Designing a minibinder against the Hyphomicrobiales 4-fold beta flower domain-containing protein

Target, 4-fold beta flower domain-containing protein (possibly one domain of it): MDFHDQNGRATHYIDQGGVLYTWAGMAVGVLYGSDLYDNQGNQIGIVESGWIRDLSGDAVAFARGASGGPLPPVTKVQPVKGVPEVPPVPAVPAIPQVRAVPSLRWSGYSLDDILHVR
Starting binder, 79 residues: SAEERARQEEFREVYFSIFPFGGELARNPNLTGREAERELRAFADEKLAKAERRGVLSPSILEKIREHADVFAEKLRAQ

Backbone model:
Amino acid sequence: MDFHDQNGRATHYIDQGGVLYTWAGMAVGVLYGSDLYDNQGNQIGIVESGWIRDLSGDAVAFARGASGGPLPPVTKVQPVKGVPEVPPVPAVPAIPQVRAVPSLRWSGYSLDDILHVR
Amino acid sequence: SAEERARQEEFREVYFSIFPFGGELARNPNLTGREAERELRAFADEKLAKAERRGVLSPSILEKIREHADVFAEKLRAQ
């Protein structure tokens, strides 16, 4: 599932197995059900209805066909994905938080901000 | 390689099934923490027993998965 930022640019994707990659192929997180984690076991967000949301329920990124969030921009042409790295074994995840109510607002943070990928 | 891909797929089958299930247990209002811990340990034991019989993952990786599941199960009990 390919995710786009607030400007419609493809930035990340989640593969069939639940690994979150940057478009360059860096393994930066994991998805367990709807709960999105960094590789250090910190919950950074939730994935629901085509949205990645931060822990406050604000929209961070969207897939095509996402519903129940802010009006998404038209998606831009996707570049070629980089070769995915072999993902690390993640740390033991924290117990997931109670989900925040999904909002119709964009977060003030990007997906890279909540992943702490600089 | 095909062998490395098979190991990655087996690791996903075992490890990446445990924590989604554990998250659902954590959210179940009808379970105490001790009940959730018990259910997770039973689930992880079953997954690890099957993975051991398949023989794709090394014993050291199976032990690491067990250790991670045990830590998470203790977190479930504590809530």

Everything said here about binding, the structures and the outcomes alike, was computed by structure prediction, and none of it was measured.

The first variant joined R12→L + F19→L, both on the binder's helix 1, and was predicted to be severely damaging. In the starting design, R12 formed a salt bridge with target D15, and F19 lay against target Y32 and P93. The model found no reliable pose for the variant, so its contacts could not be compared. Leucine cannot carry the charge that paired with D15, which may have contributed, but the two mutations were not separated. The starting design remained the incumbent.

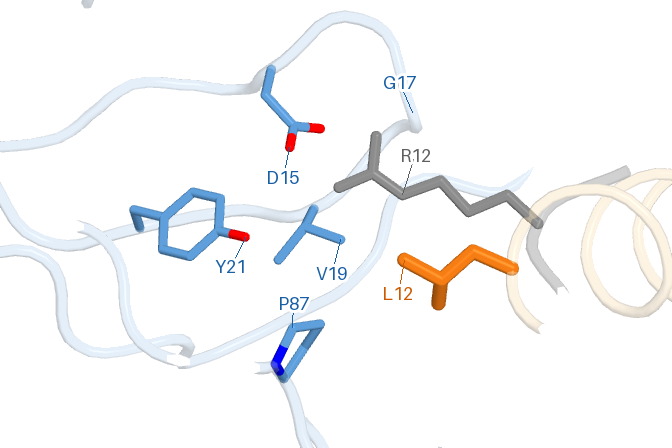
R12→L, with target residues D15, G17, V19, Y21 and P87; the old side chain is gray, the new one orange and the target's residues blue. The close-ups each come from a single predicted structure, whose polar contacts are dashed; the discussion ignores those that don't recur across predictions.

F16→L + G23→R, also on helix 1, was predicted to be strongly harmful. F16 had rested its ring on target G17, V19, V30 and Y32, while G23 only grazed target P96. Again the prediction gave no trustworthy placement of the binder. Leucine is smaller than phenylalanine and has no ring, and arginine brings bulk and charge to a glycine position; either could have hurt. The incumbent was unchanged.

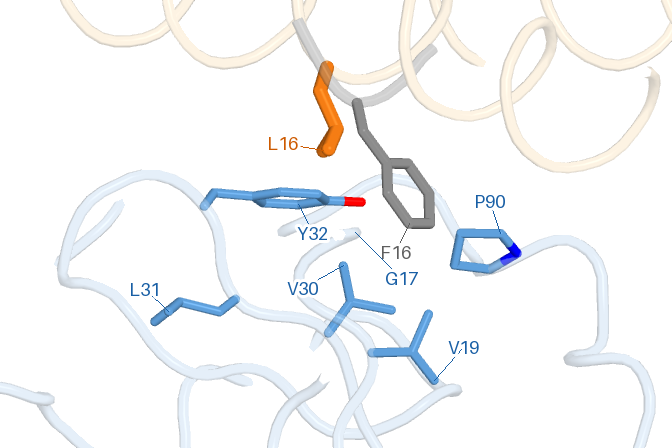
F16→L, with target residues G17, V19, V30, L31, Y32 and P90.

Y15→R + F16→N was predicted to be helpful, by a plain margin, and became the new incumbent. Y15 had packed on target P90 and hydrogen-bonded to its backbone; R15 kept that hydrogen bond and added one to target Y32. N16 gave up the broad ring contacts of F16 for a hydrogen bond to the backbone of target G17. Binder P20 also gained contact with target G33, although R12 lost its salt bridge with D15. A likely reason is that position 16 faces target backbone that a polar side chain can bond to.

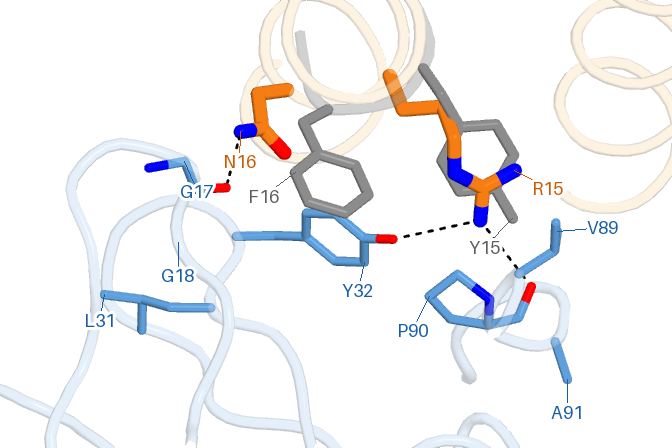
Y15→R + F16→N, with target residues G17, G18, L31, Y32, V89, P90 and A91.

The next variant, F19→L + F72→R, was predicted to be highly damaging. F19 on helix 1 touched target Y32 and P93, and F72 on helix 3 touched target V92, P93 and I95. No dependable interface was predicted once both had changed. Putting a charged arginine among V92, P93 and I95 is a poor match in polarity, which probably mattered, though F19→L may have done harm too. The incumbent stood.

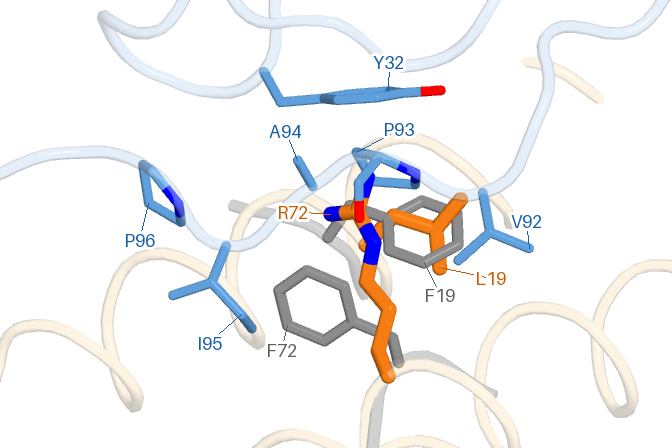
F19→L + F72→R, the variant laid onto the earlier design's pose, with target residues Y32, V92, P93, A94, I95 and P96.

R15→E + F72→L was predicted to be very harmful. E15 kept the hydrogen bond to target Y32 but lost the one to the backbone of P90, and L72 made only faint contact with V92, P93 and I95, where F72 had packed firmly. New hydrogen bonds from binder R5 to the backbone of target P84 and from R12 to Y32 did not make up for this. The smaller, ringless side chain at 72 may explain part of the loss; the share due to E15 is unknown. The incumbent was kept.

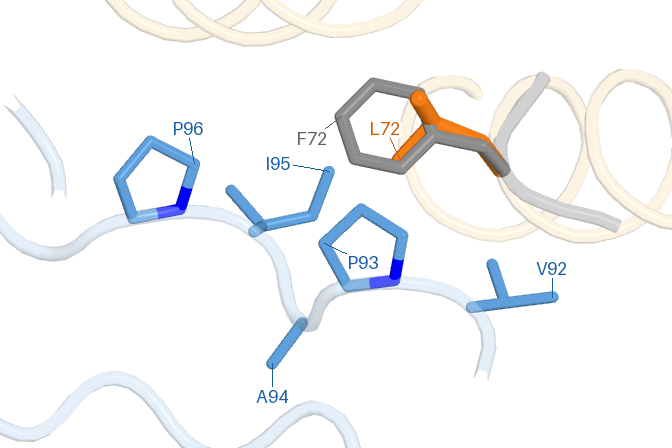
F72→L, with target residues V92, P93, A94, I95 and P96.

R12→Y + N16→R was predicted to be advantageous, again plainly, and replaced the incumbent. R12 had by then only brushed the target. Y12 packed on target V19, P87 and P90 and hydrogen-bonded to the backbone of P88. R16 bonded to the backbone of both Q16 and G17, where N16 had reached only G17, and it also packed on G17. Elsewhere, binder Q8 gained contact with P87, and R27 gained a hydrogen bond to the backbone of Q97. Tyrosine probably suits position 12 because its ring can lie on valine and proline while its hydroxyl still forms a hydrogen bond.

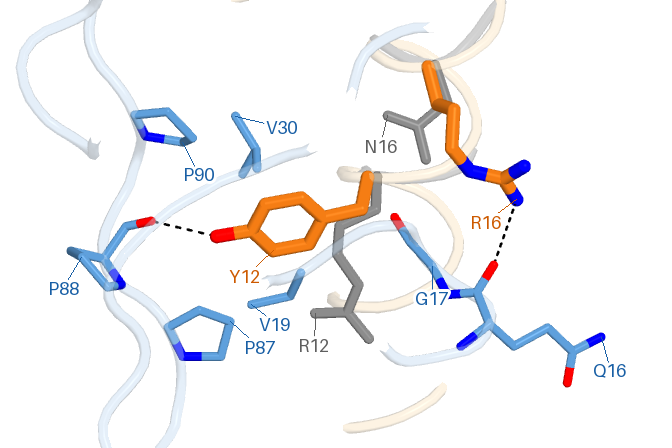
R12→Y + N16→R, with target residues Q16, G17, V19, V30, P87, P88 and P90.

R15→Y + G23→S was predicted to be severely harmful, even though both new side chains gained contacts. Y15 kept the hydrogen bond to the backbone of target P90 and packed on that proline, S23 packed on P96, and R16 touched Y32. Against this, Y12 lost its packing on P90 and its hydrogen bond to the backbone of P88. The larger ring at 15 may have disturbed Y12, but S23 cannot be ruled out as a cause. The incumbent held.

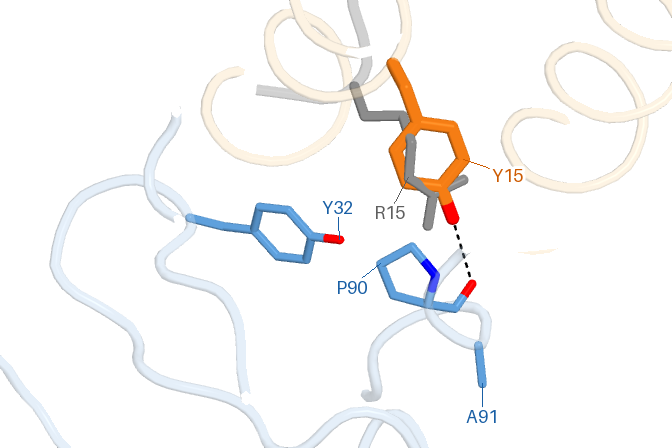
R15→Y, with target residues Y32, P90 and A91.

G23→F + R27→I was predicted to be damaging, though less drastically than the previous variant. F23 made new contacts with target Y32, D35, Y37, P93 and P96. I27 made no lasting contact, whereas R27 had formed a salt bridge with D35, packed on P96 and R99, and bonded to the backbone of Q97. On helix 3, F72 lost P93, and K75 and L76 lost I95. Isoleucine has no charge to offer D35, a probable cost that the new ring did not repay. The incumbent stayed.

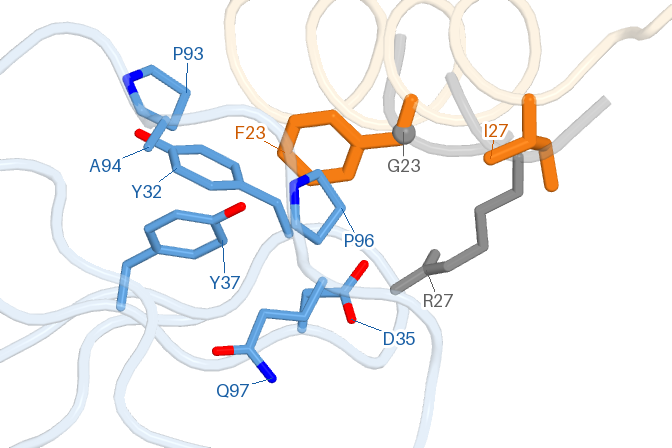
G23→F + R27→I, with target residues Y32, D35, Y37, P93, A94, P96 and Q97.

G23→K + V71→G, on helices 1 and 3, was predicted to be profoundly damaging. V71 had packed on target V92, a contact glycine cannot make without a side chain, and G23 had sat lightly near P96. The model did not settle on a pose. The lost apolar contact at 71 is one plausible cause, and the added bulk and charge at 23 another. The incumbent was retained.

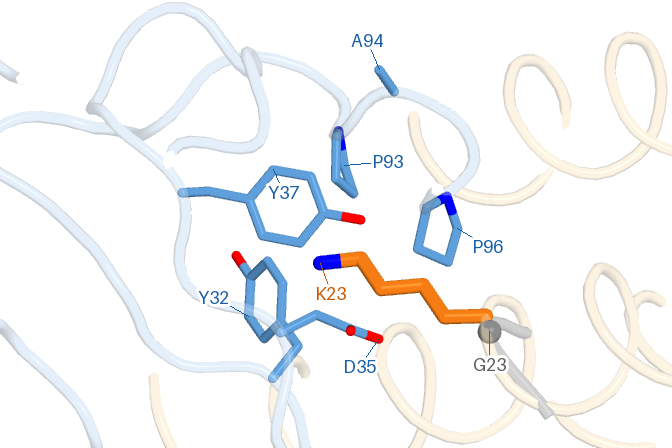
G23→K, the variant laid onto the earlier design's pose, with target residues Y32, D35, Y37, P93, A94 and P96.

Y12→H + R16→K was predicted to be harmless, scarcely different from the incumbent, which was kept. H12 still packed on target V19, P87 and P90 but lost the hydrogen bond to the backbone of P88. K16 held on to the backbone of Q16 and its contact with G17, losing only the bond to G17's backbone. Q8 also let go of P87. Both replacements kept the general character of the originals, an aromatic ring at 12 and a positive charge at 16, which may be why little changed.

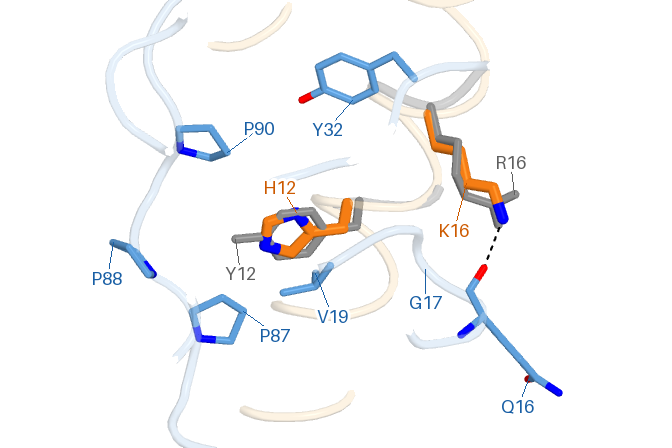
Y12→H + R16→K, with target residues Q16, G17, V19, Y32, P87, P88 and P90.

F11→W + Y12→W was predicted to be badly harmful. W11 kept target V89 and added P90; W12 kept V19, P87 and P90 and added V30. The losses were the hydrogen bond to the backbone of P88 and Q8's contact with P87. Both had also gone in the tolerated histidine variant, so the contacts do not explain this result. The incumbent was unaffected.

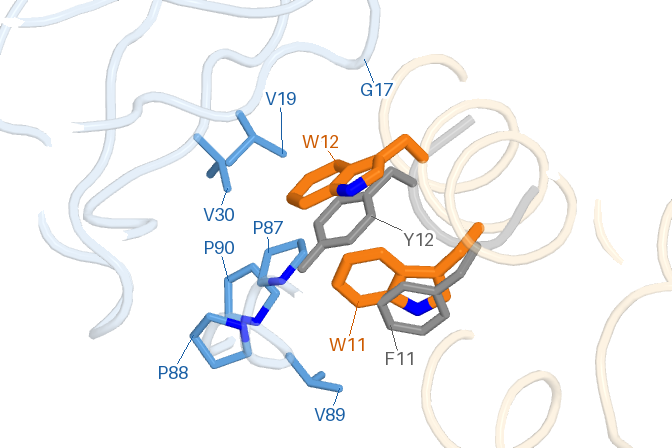
F11→W + Y12→W, with target residues G17, V19, V30, P87, P88, V89 and P90.

R16→E + R27→K was predicted to be gravely damaging. E16 lost the hydrogen bonds to the backbone of Q16 and G17 and merely skimmed target L31. K27 kept the salt bridge with D35 and the packing on P96, but lost R99 and the backbone of Q97. Q8 lost P87 as well. Reversing the charge at 16 cost the most contacts and may be the larger fault, though the pair was not split. The incumbent continued.

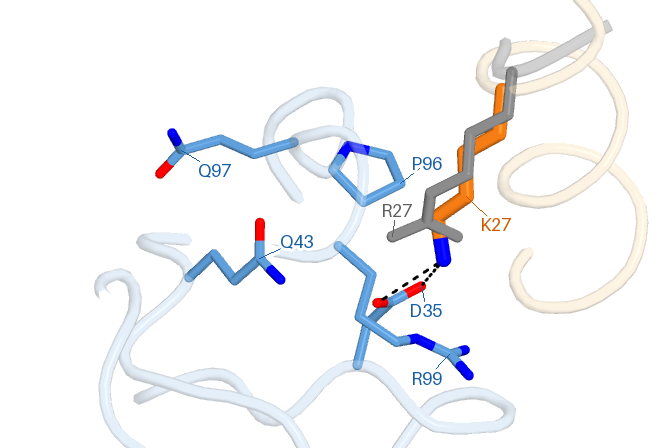
R27→K, with target residues D35, Q43, P96, Q97 and R99.

Y12→H + A26→M was predicted to be extremely harmful, and no credible pose came with it. H12 had been tolerated alongside K16, so suspicion falls on A26→M, which puts a much larger side chain where alanine had sat lightly against target I95 and P96. That is only an inference, since the partner at 16 also differed. The incumbent survived.

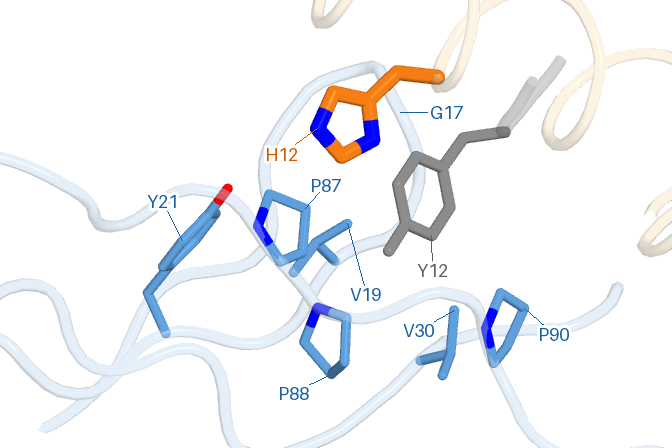
Y12→H, with target residues G17, V19, Y21, V30, P87, P88 and P90.

R15→H + K75→I was predicted to be heavily damaging. R15 had hydrogen-bonded to the backbone of target P90, and K75 on helix 3 had packed on I95. The variant had no well-defined pose, so nothing shows which mutation did the harm, or how. The incumbent was carried on.

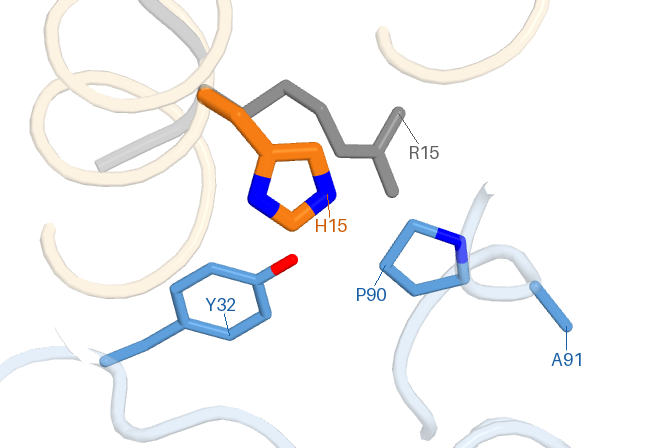
R15→H, the variant laid onto the earlier design's pose, with target residues Y32, P90 and A91.

R15→Y + R16→L was predicted to be acutely harmful. Y15 packed on target Y32 and P90 and still bonded to the backbone of P90, but L16 exchanged its hydrogen bonds to Q16 and G17 for contact with Y32. Y12 lost P90, as it had in the earlier variant with Y15. Leucine's inability to hydrogen-bond through its side chain is a likely part of the problem. The incumbent remained.

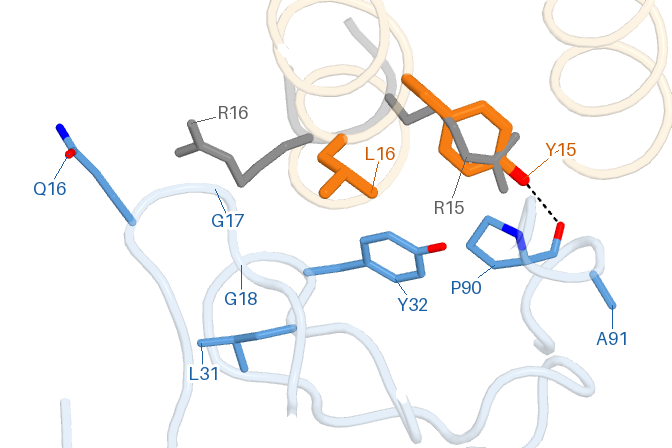
R15→Y + R16→L, with target residues Q16, G17, G18, L31, Y32, P90 and A91.

R15→L + L48→I was predicted to be beneficial, by a plain margin, and became the incumbent. L15 gave up the hydrogen bond to the backbone of target P90 and packed on Y32 and P90 instead. Position 48, on helix 2, touched nothing on the target before or after. Binder E4 and R5 both gained contact with V86, and R5 bonded to the backbone of P84. The gain may come from a compact apolar side chain suiting Y32 and P90, although L48→I was not tested apart.

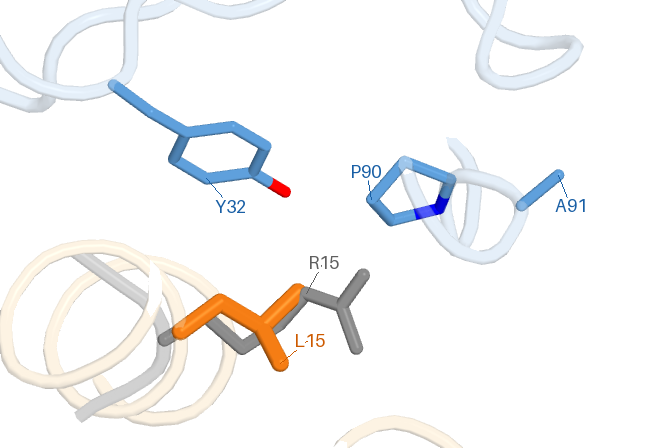
R15→L, with target residues Y32, P90 and A91.

R16→Y + H68→R was predicted to be intensely damaging. In this incumbent, R16 bonded to the backbone of target G17 and L31 and packed on G17, G18, V30 and Y32. Y16 packed widely, on G17, V19, V30, Y32 and P90, but made neither hydrogen bond. R68, on helix 3, kept H68's bond to the backbone of P90 and its contact with V92. E4 and R5 lost their contacts with V86 and P84, while Y12, F72 and K75 made some new ones. The missing hydrogen bonds at 16 are the likeliest cause. The incumbent did not change.

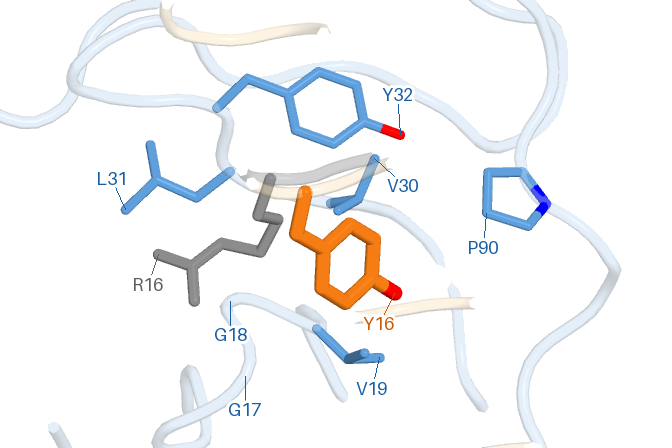
R16→Y, with target residues G17, G18, V19, V30, L31, Y32 and P90.

E24→D + V71→I was predicted to be tolerated, with essentially no change, so the incumbent was kept. Position 24 had no steady target contact with either acid, and I71 packed on target V92 just as V71 had. R27 lost its hydrogen bond to the backbone of Q97. Similar size and polarity at both positions probably account for the small effect.

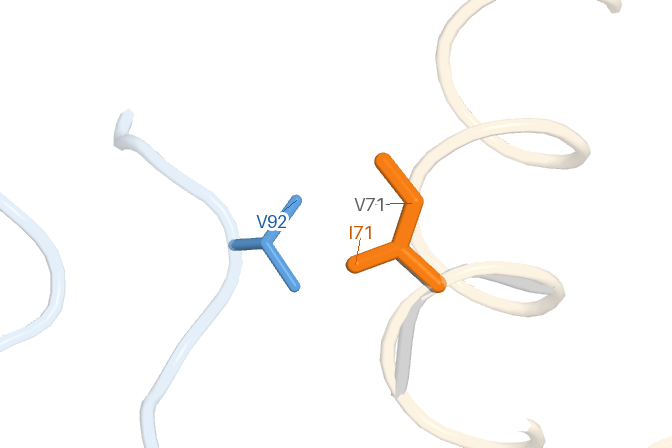
V71→I, with target residue V92.

V56→I + V71→I was likewise predicted to be harmless, and the incumbent stayed in place. Position 56, in a loop, touched no target residue before or after, and I71 again packed on V92. One apolar side chain replaced another at both positions, consistent with so little change.

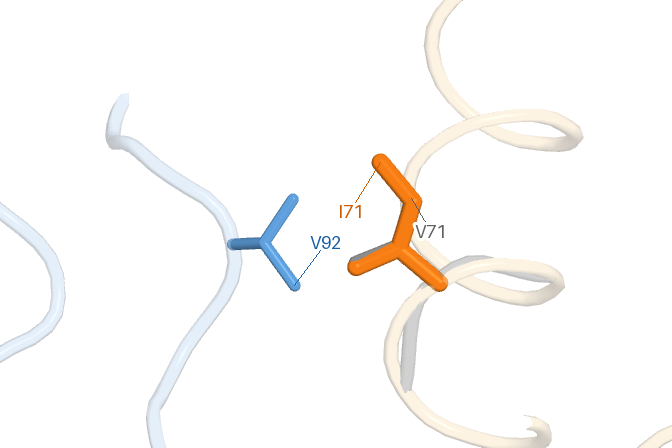
V71→I, with target residue V92.

The overall best was therefore the variant that brought in R15→L + L48→I. It differs from the starting design by R12→Y, Y15→L, F16→R and L48→I, and was predicted to be greatly advantageous over it, with a confident interface.

Final binder: SAEERARQEEFYEVLRSIFPFGGELARNPNLTGREAERELRAFADEKIAKAERRGVLSPSILEKIREHADVFAEKLRAQ

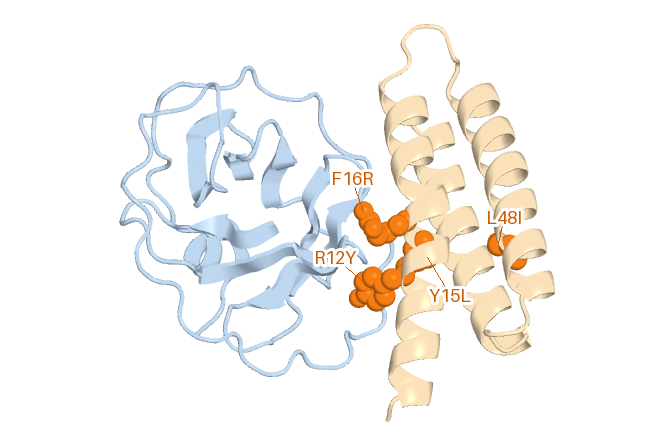
The whole final complex, target pale blue and binder pale orange, with the side chains that differ from the start as orange spheres.

The predictions favor a binder whose helix 1 carries most of the interface. Position 12 wants an aromatic side chain against target V19, P87 and P90: tyrosine served best, histidine was tolerated once, and tryptophan failed when F11 was changed too. Position 16 wants a side chain that hydrogen-bonds to the backbone around Q16 and G17. Arginine did this best and lysine was tolerated, whereas glutamate, leucine and tyrosine lost those bonds in failed pairs. Position 15 favors leucine on Y32 and P90; arginine was workable, but tyrosine, glutamate and histidine all appeared in failed pairs. R27 is best left as arginine, facing D35. F19 and F72 are best left as phenylalanine, on Y32 and P93 and on P93 and I95, since every variant that changed either fared badly. Position 71 needs a branched apolar side chain on V92, and valine and isoleucine did equally well. The predictions advise against replacing G23, as arginine, serine, phenylalanine and lysine all came with losses, and against enlarging A26, though each of these changes had a partner that may share the blame. More contact was not a reliable guide: several variants gained packing and still fared far worse, most clearly where hydrogen bonds to the target's backbone were lost.